Substitutions in a nanobody against a SprT-like domain protein

The starting design is a 116-residue nanobody that lays all three CDR loops on a mostly helical surface of its target, a SprT-like domain-containing protein from Crocinitomicaceae. All structures and binding outcomes here are computational predictions, and none has been measured.

Target: MVQFSETLRPFLPSGTEYYVAKFLIEHVVHFKVSKKRSTKLGDYRQPFEGEPHRISVNGDLNQYAFLVTTIHEMAHLTTFDKFGNRVKSHGKEWKAEFADLFQPIVERDILPSDVTMAVNNYLKNAKAASCSDERLYRVLRRYNKNKGILVEHLEMGAIFEIKGRAFQLGKKLRKRYECKDLANGKTYRVLGLAEIDKLREDE

Starting design: EVQLVESGGGLVQAGGSLGLSCSASGLTFRLYSMGWYRQAPGKQREFVARILIGGHSNYADTVKGRFTISRDNAKNTVYLQMNSLKPEDTAVYYCSSEDLFGDEYWGQGTLVTVSS

Numbering runs sequentially along each chain, with no antibody scheme applied. CDR1 sits against target E97, D100 and L101, and CDR2 follows target E26, H27 and V28. CDR3 lies across target Y19, K22, F23, P104 and I105, and forms salt bridges with K22 and R108. Each variant is compared with its parent, the best design up to that point. Substitutions always refer to the binder.

L100I changes the CDR3 leucine that rests on target Y19, K22 and F23. Predicted engagement of the target wanes sharply, and the variant has no reliable pose. Isoleucine is as large and hydrophobic as leucine but branches closer to the backbone, so this patch probably selects for shape as well as hydrophobicity.

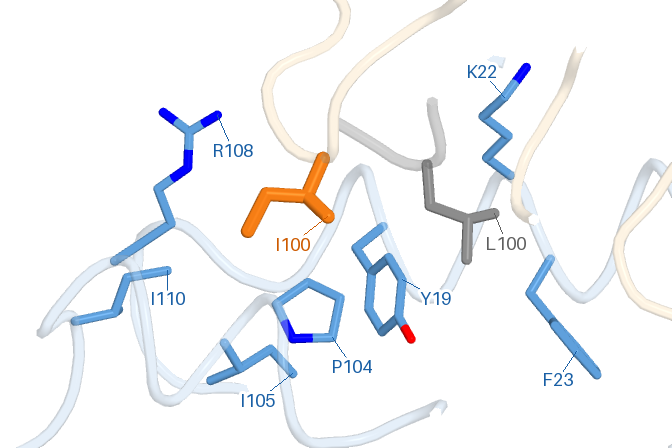
L100I beside target Y19, K22 and F23, with the old side chain in gray, the new one in orange and target residues in blue. Throughout, dashed lines are the polar contacts of just the one model drawn; some don't hold up in repeat predictions, and the text doesn't count them.

S33R+L100I pairs that isoleucine with a change to a CDR1 serine that only grazes target K22 and E26. Relative to the parent, the pair weakens the predicted association. The binder adopts a different pose, in which its I100 lies against target T7, F31 and V33 and makes a backbone hydrogen bond with V33, while its R33 just brushes target H30 and E51. Because the binder has moved, this is no evidence that arginine repairs the original interface.

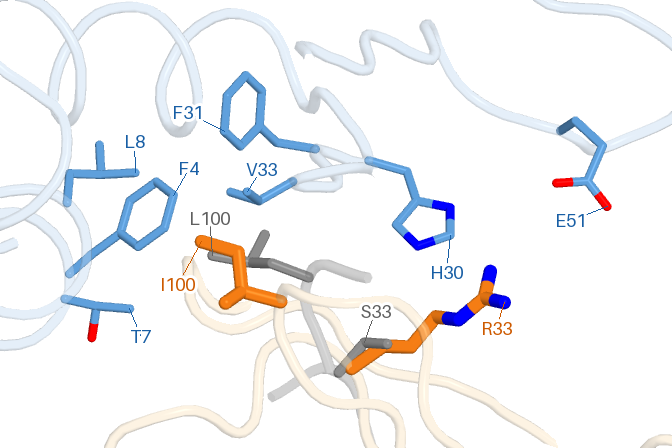
S33R+L100I near target T7, H30, F31, V33 and E51, with the old binder laid onto the new pose.

L52P+D103N alters a CDR2 leucine lying against target E26 and the CDR3 aspartate paired with target R108. After these substitutions, the binder is predicted to hold on far more loosely than the parent does, and it cannot be placed with confidence. Proline may distort the backbone that meets E26, and asparagine lacks the charge for a salt bridge, but the two effects cannot be separated here.

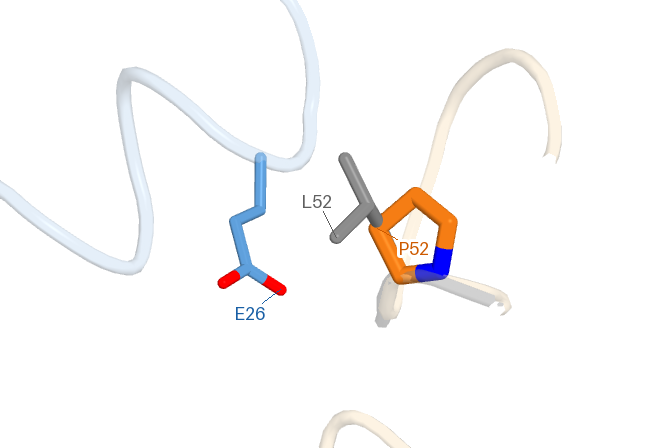
L52P beside target E26, with the variant laid onto the earlier design's pose.

F101L replaces the CDR3 phenylalanine nestled among target Y19, P104, I105 and R108. With this change, the binder ends up binding much worse in the prediction and has no dependable pose. Leucine remains hydrophobic, but probably cannot fill the space between these residues as a broad, flat ring does.

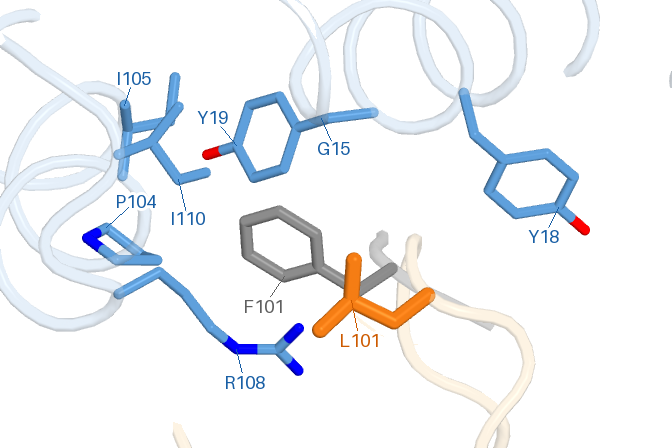
F101L among target Y19, P104, I105 and R108, with the variant laid onto the earlier design's pose.

S33D puts a negative charge in place of the serine at the edge of target K22 and E26. When it is introduced into the parent, computed binding is greatly weakened, with no convincing pose. Aspartate could in principle pair with K22, but it would also lie near target E26, and there may be little room for anything larger than serine.

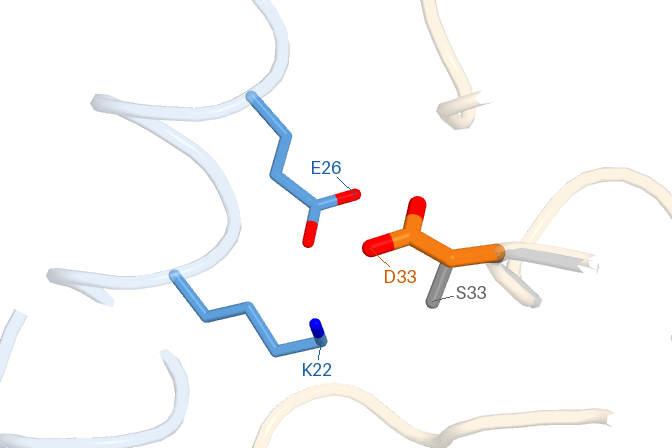
S33D beside target K22 and E26, with the variant laid onto the earlier design's pose.

L100S+F101Y changes both CDR3 hydrophobes, which together cover the target from Y19, K22 and F23 across to P104, I105 and R108. The resulting complex is likely far looser than the parent's, and no trustworthy pose emerges. Serine gives up most of leucine's nonpolar surface, while tyrosine brings a hydroxyl into largely nonpolar surroundings. Either could be responsible.

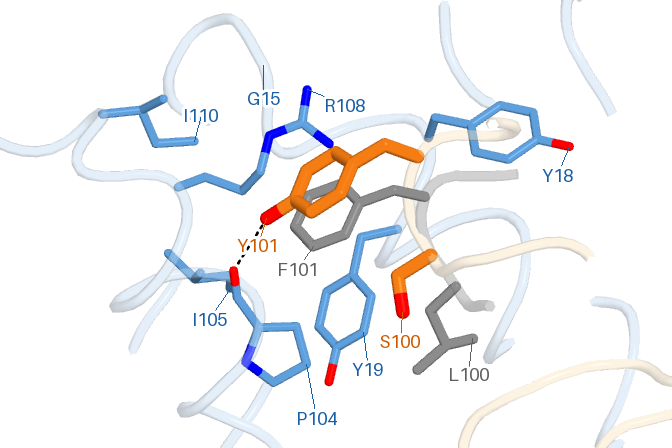
L100S+F101Y with target Y19, P104, I105 and R108.

S33K places a positive charge at the serine bordering target K22 and E26. Modelled engagement falls steeply, and the binder's position is unresolved. Since aspartate also fares badly, the sign of the charge is unlikely to be the whole explanation. Crowding, or the cost of partly burying any charge here, would fit both results.

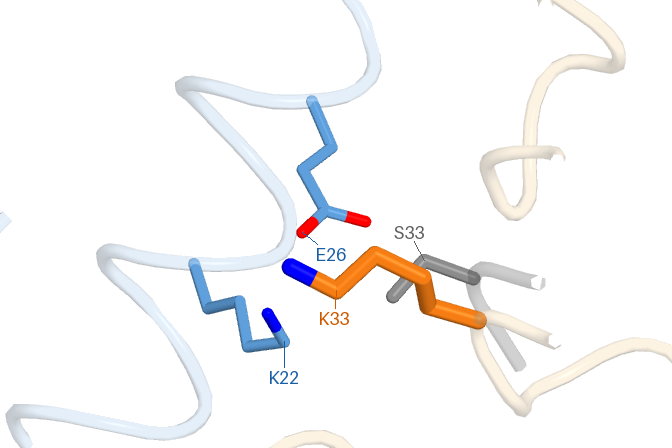
S33K beside target K22 and E26.

R30Y replaces a CDR1 arginine that forms salt bridges with target E97 and D100 and leans on D100, but also sits close to the positive target K82. Relative to the parent, it strengthens the predicted association. The tyrosine lies against target T78, K82 and D100 and hydrogen bonds to E97 and D100. It probably suits this mixed-charge patch because it still engages the acids while turning a repulsive neighbor into a packing partner. R30Y is carried forward in the new parent.

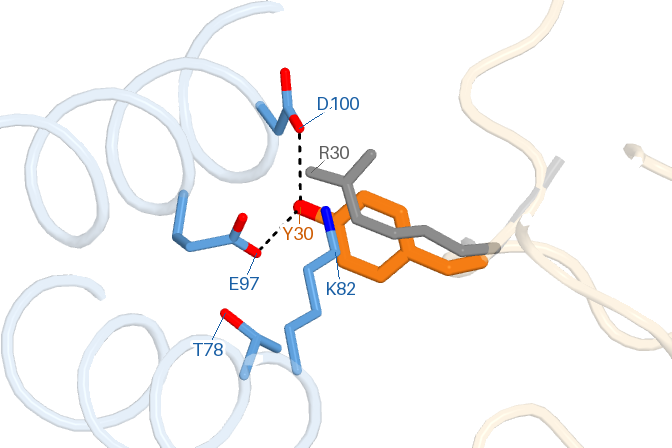
R30Y among target T78, K82, E97 and D100.

Y30F removes only the hydroxyl from the tyrosine that hydrogen bonds to target E97 and D100. After this substitution, the binder is expected to hold on much more loosely than the parent does. The ring still rests on target T78, K82 and D100, but the hydrogen bonds are gone, and binder L31 loses its contact with target D100. Packing alone appears insufficient: the acids seem to need a donor, which may also keep CDR1 seated.

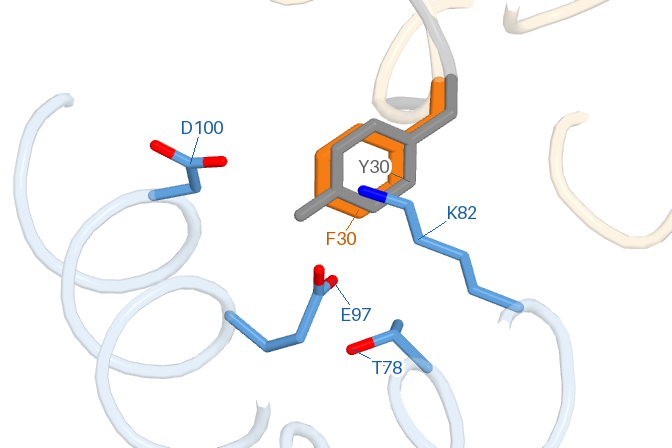
Y30F among target T78, K82, E97 and D100.

L100E swaps the leucine on target Y19, K22 and F23 for an acid. The binder ends up with far worse predicted binding and no credible pose. Although K22 offers a positive charge, binder E98 already pairs with it, and a carboxylate is probably a poor substitute for leucine against aromatic rings.

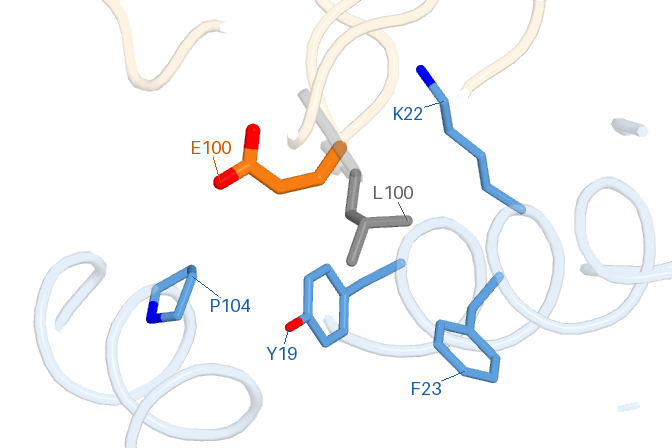
L100E beside target Y19, K22, F23 and P104.

D103I replaces the aspartate that forms a salt bridge with target R108. When it is introduced into the parent, predicted binding is severely weakened. The isoleucine makes only glancing contact with R108. This single substitution suggests that the charge pair is important and that a hydrophobic side chain cannot stand in for it.

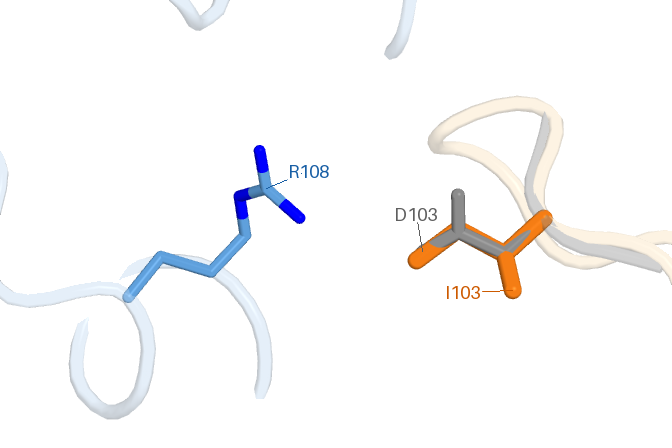
D103I beside target R108.

Y30K+F101L changes the tyrosine bonded to target E97 and D100, along with the phenylalanine that in this parent touches target I110 as well as Y19, P104, I105 and R108. The modelled complex is likely much looser than the parent's, and its pose is uncertain. Lysine would restore a positive charge near target K82, but F101L was already very damaging alone in the starting design, so little can be concluded about Y30K.

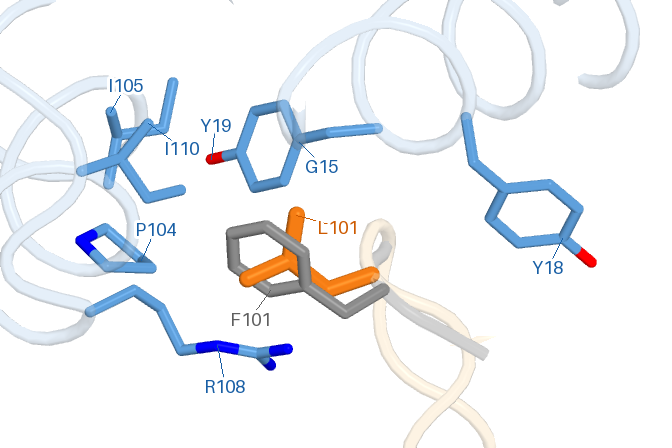
F101L among target Y19, P104, I105, R108 and I110, with the variant laid onto the earlier design's pose.

I53L+H56R acts on CDR2, where the isoleucine lies against target E26 and H27 with a backbone hydrogen bond to E26, and the histidine rests on target V28. Predicted engagement of the target intensifies. Binder L53 keeps the contacts that isoleucine made, while R56 stays on V28 and adds a hydrogen bond to the backbone of target I25. Arginine's reach to that backbone is a plausible source of the gain, though leucine may also fit better, and neither is tested alone. Both are carried forward, joining R30Y in the parent.

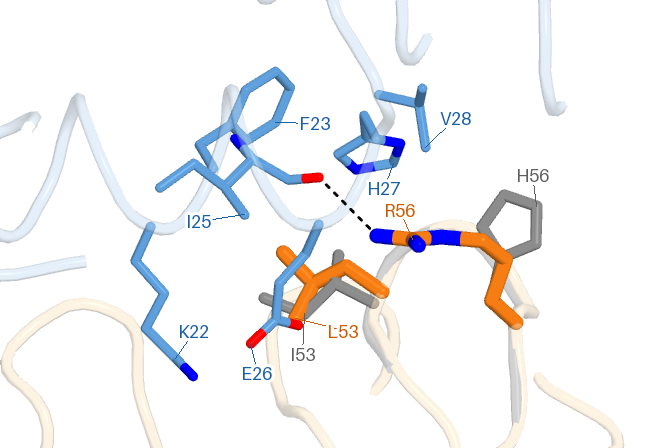
I53L+H56R along target I25, E26, H27 and V28.

L53A+F101Y trims the leucine on target E26 and H27 and adds a hydroxyl to the ring among target Y19, P104, I105, R108 and I110. Relative to the parent, the pair greatly weakens the computed association and leaves no reliable pose. Alanine could still make the backbone hydrogen bond but would lose side-chain packing. Both variants containing F101Y fare badly, yet each has another substitution, so the tyrosine's share remains unclear.

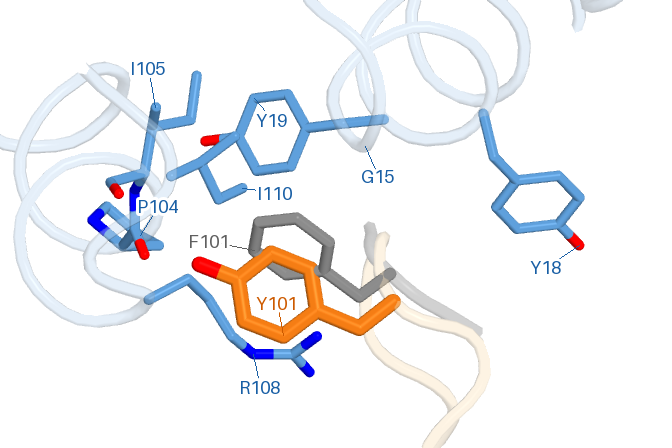
F101Y among target Y19, P104, I105, R108 and I110, with the variant laid onto the earlier design's pose.

S33L+F101N replaces the serine, which in this parent hydrogen bonds to target K22, and the phenylalanine set among target Y19, P104, I105, R108 and I110. After these substitutions, the binder is predicted to hold on far more loosely than the parent does, with no settled pose. Leucine cannot make serine's hydrogen bond and may crowd the site, while asparagine is small and polar for the ring's surroundings. Their separate contributions are unknown.

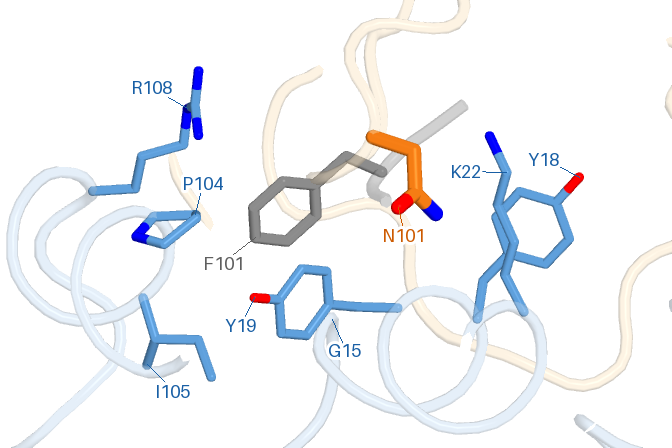
F101N among target Y19, P104, I105 and R108.

The best design overall is the starting nanobody with R30Y+I53L+H56R. It is predicted to bind far better than the start, and its interface is modelled with confidence.

Final design: EVQLVESGGGLVQAGGSLGLSCSASGLTFYLYSMGWYRQAPGKQREFVARILLGGRSNYADTVKGRFTISRDNAKNTVYLQMNSLKPEDTAVYYCSSEDLFGDEYWGQGTLVTVSS

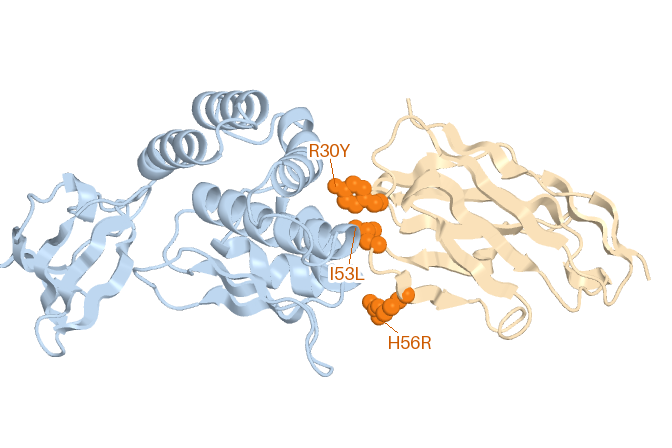
The whole final complex, with the target in pale blue, the binder in pale orange and side chains that differ from the start as orange spheres.

Against this target, the predictions favor a closely fitted hydrophobic pair in CDR3: leucine at binder position 100 on target Y19, K22 and F23, and phenylalanine at 101 among target Y19, P104, I105, R108 and I110. Beside them, they favor an acid at binder position 103 to pair with target R108. Binder E98 and L31 also contact the target but were never varied.

In CDR1, the predictions favor tyrosine at position 30, whose ring packs against target T78 and K82 while its hydroxyl serves E97 and D100, and a small polar serine at 33 beside target K22. In CDR2, they favor keeping the backbone hydrogen bonds from positions 53 and 54 to target E26, with leucine at 53 and arginine at 56 supported as a pair. They argue against charge or added bulk at binder position 33, a ring without a hydrogen bond donor at 30, loss of the acid at 103, and even conservative-looking replacements at 100 and 101.